# Fitting a nanobody to a Streptomyces thioredoxin family protein

The site on this Streptomyces thioredoxin family protein poses a problem of mixed chemistry. Helices and strands contribute aromatic and aliphatic side chains, while neighboring loops present amides, a histidine, a carboxylate and backbone groups. A binder has to cover the nonpolar surface without leaving buried polar atoms short of partners.

Target sequence, possibly one domain of the full protein: MGTTDHRHVESLNSPGMIDLTELDTFYAVTQLERLSIWFFDADWCGPCRLVHVRYRNLAEHYGDQVLFYRVAVDDVPEICEALHVQQIPSTFAYRMGEALDWPWPGFSAATTQEDYQGWIDKHL

Starting nanobody (VHH), 115 residues: QVQLVESGGALVQPGGSLRLSCAASGFISRGSNLRWYRQAPGKEREWVAGMNVYNGKTSYEDSVKGRFTISRDDARNTVYLQMNSLKPEDTAVYYCNVQVLQNYWGQGTQVTVSS

The predicted pose of the binder on its target:
């Protein structure tokens, strides 16, 4: 049921993460009143896979209340250069043009679904 | 990578004016928030002024509203804080801050307002 099972869950109409393809989308979406979460990763990054699973579960839980974006650094290197991405995995949260302090920039084995949801619920 | 260097801090008399500059090395994204903070001796750093680069909207802490103006010169890659009608309580180290993903901070520039 590993990675393949998660793919099957996504194909059951569960919302997944949105792949960022245009820099102007980042600029526009971060201005929205709706909370957006931006996950920077790459396919070769082992810790990124673990964080990705956690965020996909969150995206399913929140539906359209929160926008979850994946920024694949190998697919859009020019966007990552423009945004000064320094390391992966990294995560940033935005609302109404302001960066919020997302407490878990990288992978942490101790962080639970309830920890993520507690933070997000406070910022809905 | 963005590096920020503030300048323009000085000793001035009450009622005077100063313009602080914050020269940025590196690209400042159109999605950036530009900010000025200050820290007086024995106090916590406090926000003073901000600008959302995407829409140009500016905002100010109540005690400086109408006296201070944040602005930007794209050609010089520089952020400014024009400070008018300075008061002794404006005495502080002033810091420039730029954020789109990461926060970048300058080293600060000292402003002293004394009679």
């Amino acid at each position: 049921m590993g990675t393949t099972d998660h793919r099957h869950v996504e194909s059951l109409n569960s919302p997944g993460m949105i792949d960022l393809t245009e820099l102007d989308t980042f600029y526009a979406v971060t201005q929205l009143e709706r909370l957006s979460i931006w996950f920077f990763d790459a396919d070769w990054c082992g810790p990124c896979r673990l964080v990705h699973v956690r965020y996909r579960n969150l995206a399913e839980h929140y539906g359209d209340q929160v926008l979850f974006y994946r920024v694949a650094v190998d697919d859009v290197p020019e966007i990552c250069e423009a945004l000064h991405v320094q390391q992966i995995p990294s995560t940033f949260a935005y609302r109404m043009g302001e960066a919020l302090d997302w407490p878990w920039p990288g992978f942490s084995a101790a962080t639970t679904q309830e920890d993520y949801q507690g933070w997000i619920d406070k910022h809905l | 990578q963005v590096q920020l260097v503030e300048s323009g801090g000085a000793l001035v008399q009450p009622g005077g004016s100063l313009r602080l500059s914050c020269a940025a090395s590196g690209f400042i994204s159109r999605g950036s928030n530009l900010r000025w903070y200050r820290q007086a001796p024995g106090k916590e750093r406090e926000w003073v002024a901000g600008m959302n680069v995407y829409n140009g909207k500016t905002s100010y802490e109540d005690s400086v509203k109408g006296r201070f103006t944040i602005s930007r010169d794209d050609a010089r890659n520089t952020v400014y804080l024009q400070m008018n009608s300075l008061k002794p309580e404006d005495t502080a180290v002033y810091y420039c801050n730029v954020q789109v993903l990461q926060n970048y901070w300058g080293q600060g520039t000292q402003v002293t307002v004394s009679s």

Residues are numbered sequentially along each chain, without an antibody numbering scheme. All the structures and binding outcomes here come from computation, and none from measurement.

At the start, the binder's CDR3 sets L101 against target F26, F40, L83, V85, F92 and Y94. Its CDR1 forms salt bridges from R30 to target D24 and from R35 to target E98, while Y54 in CDR2 rests on target Y27 and Q31. Each step alters the template, meaning the best design so far, and is compared with it. Substitutions always refer to the binder.

## 1. N33Q

N33Q, in CDR1, scores above the starting design. Asparagine hydrogen bonds to the backbone of target G97, and glutamine keeps that bond while also packing against the glycine. Elsewhere, binder V100 gains contact with target L83. The extra methylene probably lets the amide reach its partner while lying closer against the loop. This variant becomes the template.

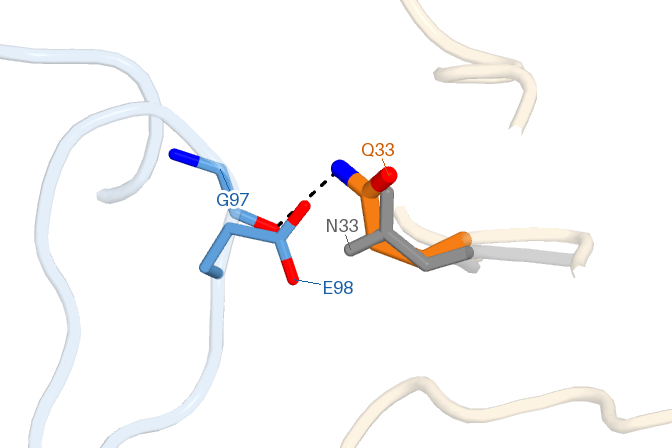
N33Q near target G97 and E98, with the old side chain in gray, the new one in orange and target residues in blue. Only one of the repeated predictions is pictured each time, with dashes for its possible hydrogen bonds; the text follows the consensus of the predictions, so the two can differ.

## 2. L101Y

L101Y, in CDR3, is a far poorer predicted binder. Leucine sits in a nonpolar pocket that includes target F26, F40, L83 and F92, whereas the tyrosine variant cannot be placed reliably. A long, rigid ring tipped with a hydroxyl may be too much for that space. Leucine stays.

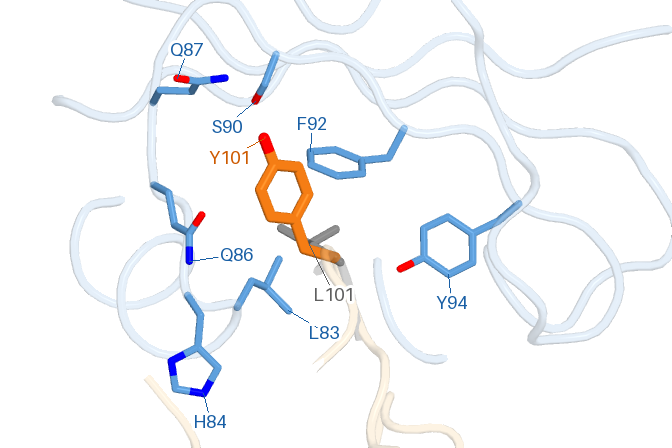
L101Y laid onto the template's pose, with target residues including L83, F92 and Y94.

## 3. Y54N

With Y54N in CDR2, the design scores far below the template. Tyrosine covers target Y27, A28 and Q31, and the model finds no convincing arrangement with asparagine. A short amide presumably cannot replace the broad face that a ring lays on this helix.

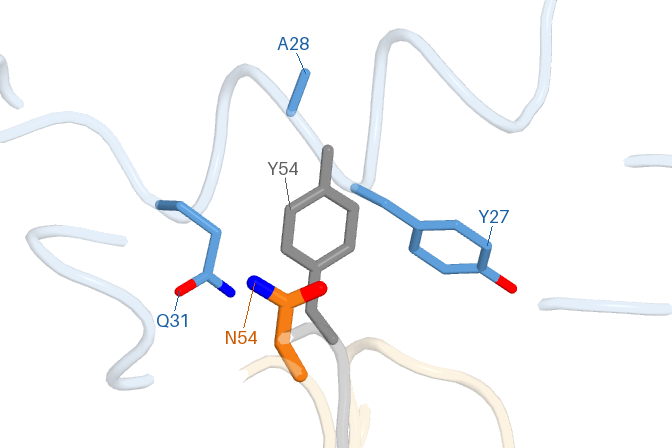
Y54N beside target Y27, A28 and Q31.

## 4. R35K

R35K, in CDR1, is inferior by the score. Both arginine and lysine form a salt bridge with target E98, so the charge pairing does not explain the difference. Arginine's flat guanidinium can engage a carboxylate through two hydrogen bonds, which may suit this geometry better. The template keeps arginine.

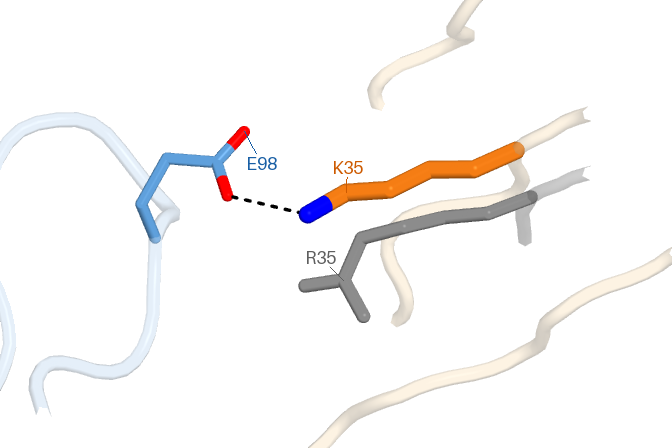
R35K next to target E98.

## 5. G31R

G31R, also in CDR1, gives a much poorer predicted binder. The glycine only grazes target Y27, and the arginine variant has no dependable pose. Sparse contact need not mean spare room: a long, charged side chain could crowd the nearby nonpolar surface, or the loop may need glycine's backbone freedom.

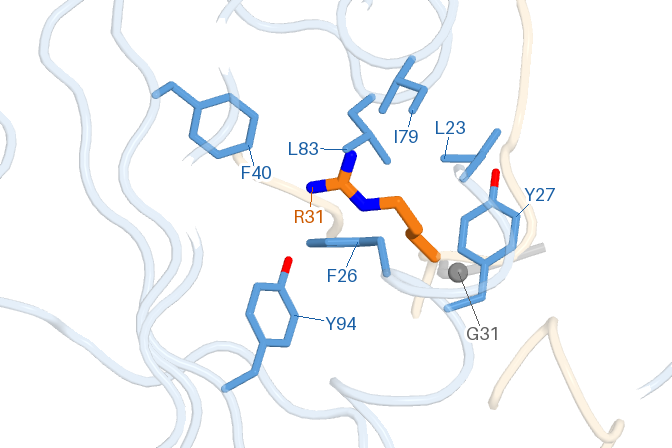
G31R superimposed on the template's pose, with target residues including F26, Y27 and L83.

## 6. Y54K

Y54K falls far below the template in score. The tyrosine's packing on target Y27, A28 and Q31 gives way to an uncertain placement of the binder. Lysine has more reach than asparagine, but it is flexible and charged, and neither offers the flat surface this patch seems to favor.

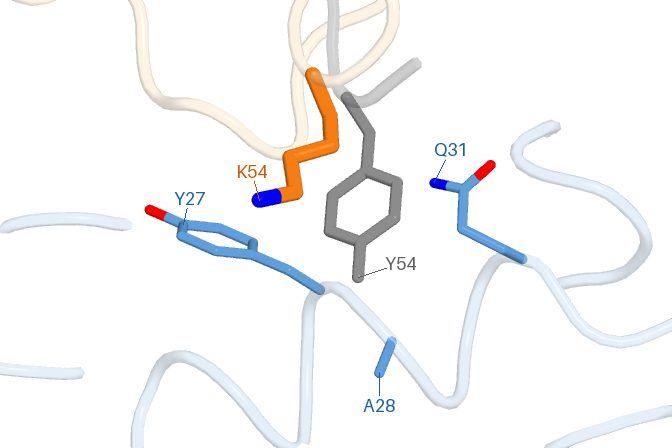
Y54K on the template's pose, alongside target Y27, A28 and Q31.

## 7. Y104W

Y104W, at the end of CDR3, is superior by the score. In the template, tyrosine makes only glancing contact with target H84 and Q86, while tryptophan packs against both. The larger indole plausibly spans a gap to this loop. The gain comes even though target Y94 loses its backbone hydrogen bond with binder V100 and its packing with binder L101. The new template carries N33Q and Y104W.

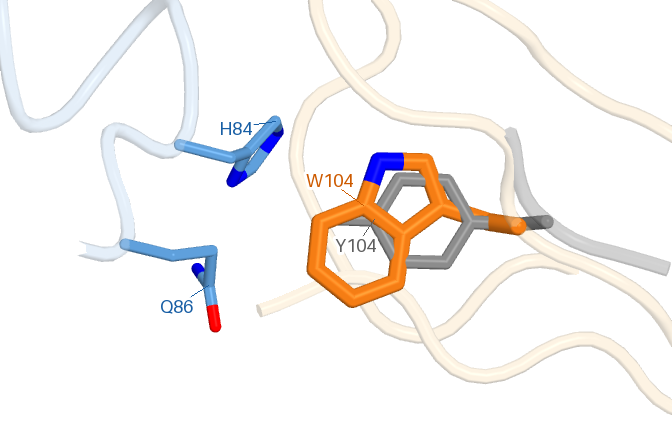
Y104W beside target H84 and Q86.

## 8. L101I

L101I is a poorer predicted binder than the template. Isoleucine still packs on target F26, F40, L83 and F92, but the backbone hydrogen bond to target Y94, made by L101 in this template, passes to binder V100. Binder Q1 and F27 lose their backbone hydrogen bonds with target H84, and binder Q102 leaves target F92. Moving the branch closer to the backbone seems to reseat the loop, even with side-chain volume unchanged.

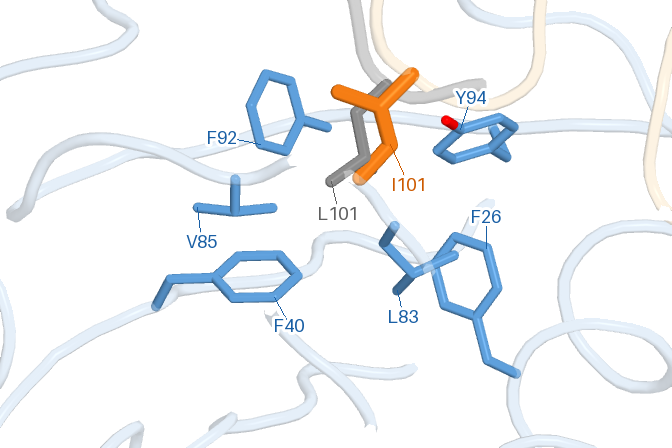
L101I among target F26, F40, L83, V85, F92 and Y94.

## 9. R30K and V100T

Together, R30K in CDR1 and V100T in CDR3 score far below the template. Lysine preserves arginine's salt bridge with target D24 and its packing on target Y27. Threonine gives up valine's packing on target L83 and takes over the backbone hydrogen bond to target Y94 from binder L101, which now packs on that ring. Binder Q102 trades contact with target F92 for a hydrogen bond to the backbone of target H84. The rearrangement centers on CDR3, but this pair alone cannot show which substitution is responsible. Neither is kept.

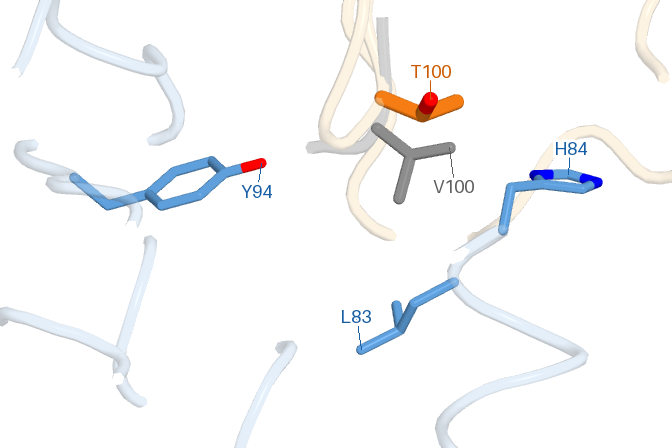
V100T with target L83, H84 and Y94.

## 10. Y54W

By the score, Y54W is inferior to the template. Tryptophan covers target Y27, A28 and Q31, just as tyrosine does. Elsewhere, binder V100 gains a backbone hydrogen bond to target Y94, but binder Q1 loses its bond to target H84 and binder Q33 no longer packs on target E98. The bulkier ring reaches no new partner and may nudge the whole nanobody.

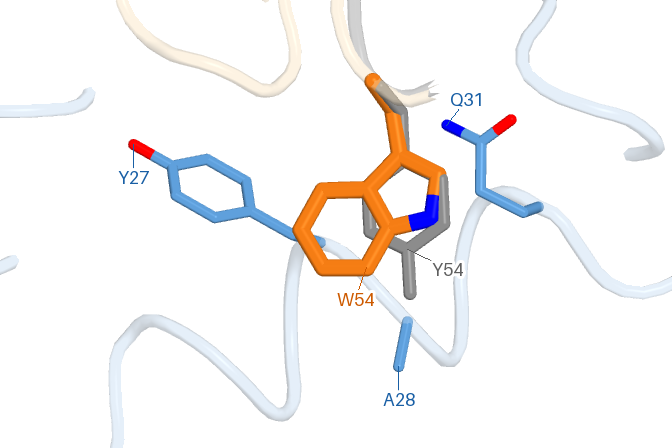
Y54W against target Y27, A28 and Q31.

## 11. R30A and Y54F

Combining R30A with Y54F yields a poorer predicted binder. Alanine keeps contact with target Y27 but cannot form the salt bridge with target D24. Phenylalanine, which lacks tyrosine's hydroxyl, stays on target Y27 and Q31 but loses A28. Either loss could matter, and the template is unchanged.

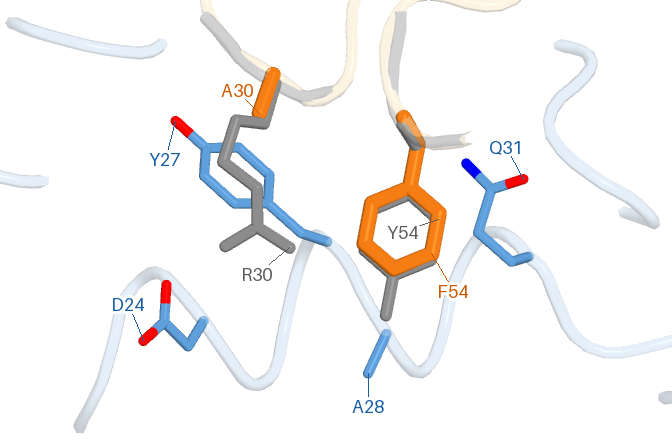
Y54F and R30A near target D24, Y27, A28 and Q31.

## 12. V100T

On its own, V100T scores far below the template. Valine packs on target L83, while the threonine variant has no trustworthy pose. The two side chains are similar in shape, so the likely cost is putting a hydroxyl where a methyl suits nonpolar surroundings. This substitution could account for the drop in step 9 without any help from R30K.

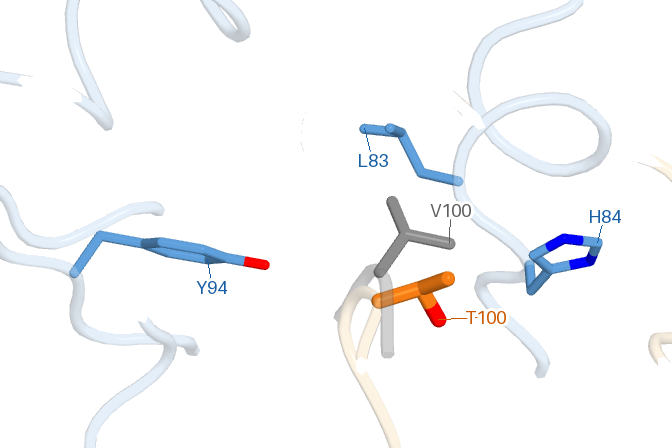
V100T beside target L83, H84 and Y94.

## 13. Q99S

Q99S, in CDR3, is inferior by the score. Glutamine packs against target A99, which the shorter serine scarcely reaches. Both are polar, so length is probably what counts: glutamine's methylenes can provide useful packing surface. Glutamine remains in the template.

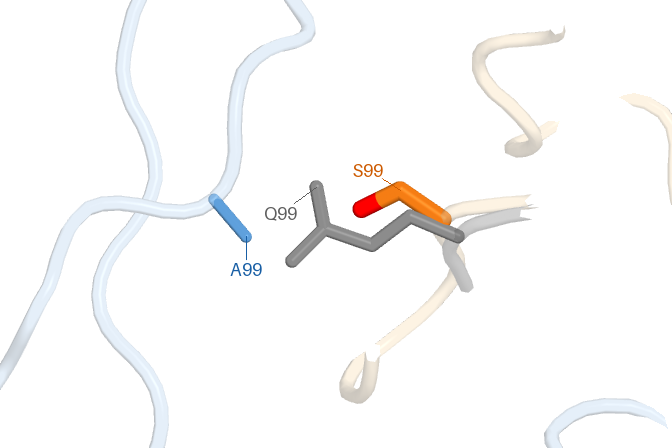
Q99S next to target A99.

## 14. L101W

The L101W variant is a far poorer predicted binder. Leucine fits against target F26, F40, L83 and F92 and makes a backbone hydrogen bond to target Y94, but with tryptophan the model settles on no clear complex. Both aromatic replacements score much lower than leucine, suggesting a pocket of limited size, and the isoleucine result suggests that shape matters too.

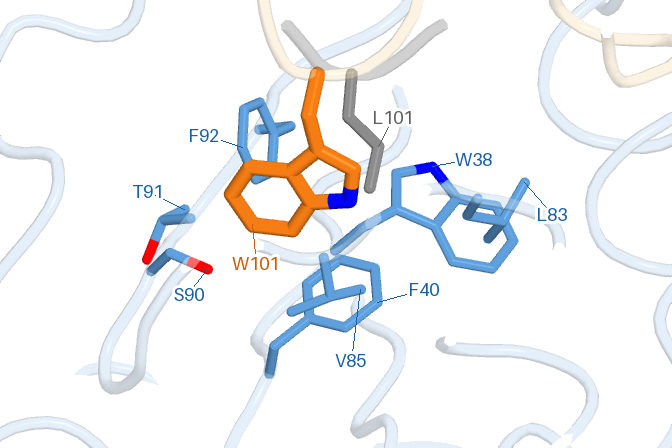
L101W overlaid on the template's pose, with target residues including F40, L83, V85 and F92.

## 15. R30T

R30T scores about level with the template. Threonine retains packing on target Y27 and gives up the salt bridge with target D24. That ion pair appears dispensable, perhaps because water competes well for both charges. This casts some suspicion on Y54F in step 11, although neither substitution in that pair is tested alone. With no clear gain, the template stays as it is.

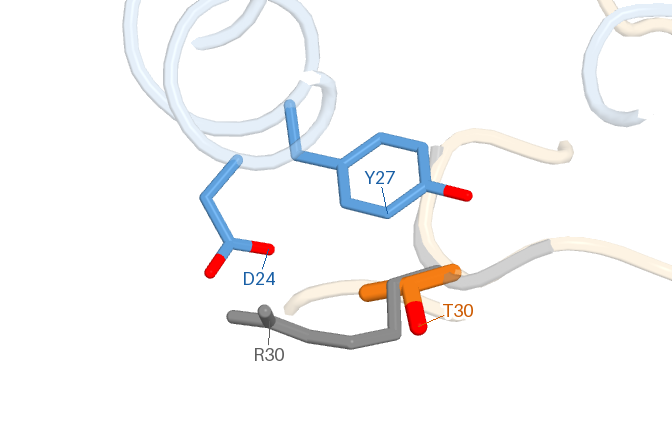
R30T near target D24 and Y27.

## 16. R30G and Q102R

R30G with Q102R makes a better predicted binder. At binder position 30, the salt bridge with target D24 and packing on target Y27 give way to a backbone hydrogen bond with Y27. In CDR3, glutamine packs on target Q86 and F92, whereas arginine hydrogen bonds to Q86 while keeping the F92 contact. Glycine may let CDR1 turn toward the helix, and arginine combines a long stem for packing with a hydrogen-bonding tip. The credit cannot be divided between them, and both enter the template.

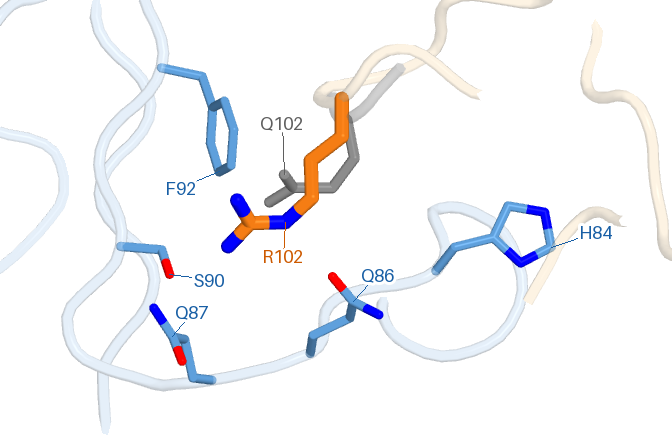
Q102R with target H84, Q86, Q87, S90 and F92.

## 17. K57S

For K57S, in CDR2, the score is essentially unchanged. Neither lysine nor serine makes lasting contact with the target, which probably explains why removing length and charge has so little effect. Lysine is retained.

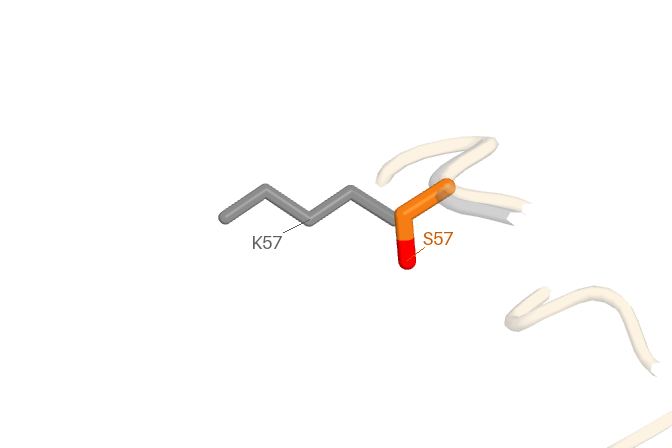
K57S, with no target residue close enough to be drawn.

## 18. V100P

V100P is greatly inferior by the score. Valine's packing on target L83 is replaced by a complex too uncertain to interpret. Proline is nonpolar, but it removes the backbone NH and restricts the chain right beside binder L101, which may distort the loop that enters the pocket. Valine stays.

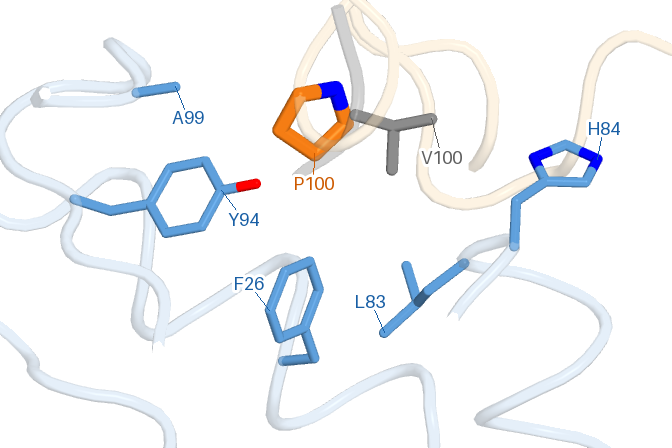
V100P with target F26, L83, H84, Y94 and A99.

## What the target wants from a binder

The best design comes from step 16 and carries R30G, N33Q, Q102R and Y104W. It scores far above the starting nanobody, and its predicted interface is moderately confident.

Final sequence: QVQLVESGGALVQPGGSLRLSCAASGFISGGSQLRWYRQAPGKEREWVAGMNVYNGKTSYEDSVKGRFTISRDDARNTVYLQMNSLKPEDTAVYYCNVQVLRNWWGQGTQVTVSS

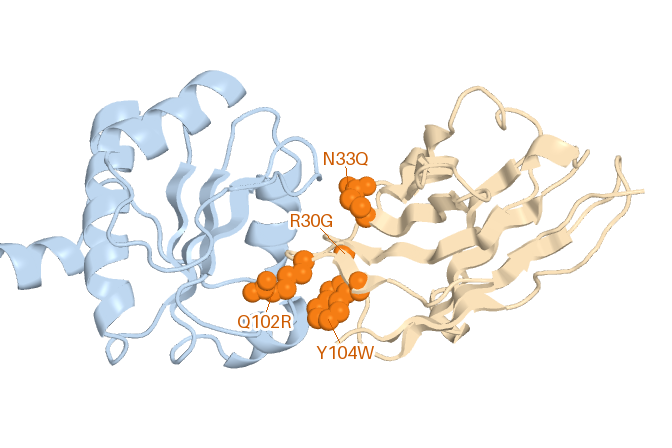
The whole final complex, with the target in pale blue, the binder in pale orange and side chains that differ from the start as orange spheres.

The predictions favor a compact nonpolar core, with binder L101 in the pocket of target F26, F40, L83 and F92, and binder V100 against target L83. On the helix bearing target Y27, A28 and Q31, they favor a medium-sized aromatic at binder position 54, with tyrosine the best of those tried.

Around that core, the model prefers side chains with enough reach. Binder Q33 meets target G97, binder R35 pairs with target E98, binder Q99 rests on target A99, and binder W104 lies on target H84. Binder R102, which bonds to target Q86, is favored in combination with binder G30. The salt bridge to target D24 appears optional, and binder position 57 seems to matter little.

The predictions argue against large rings or altered branching at binder position 101, a hydroxyl or proline at 100, and a long charged side chain in place of binder G31. They also disfavor losing or enlarging the binder's ring at 54, shortening its side chain at 99, and treating lysine as equivalent to arginine at 35.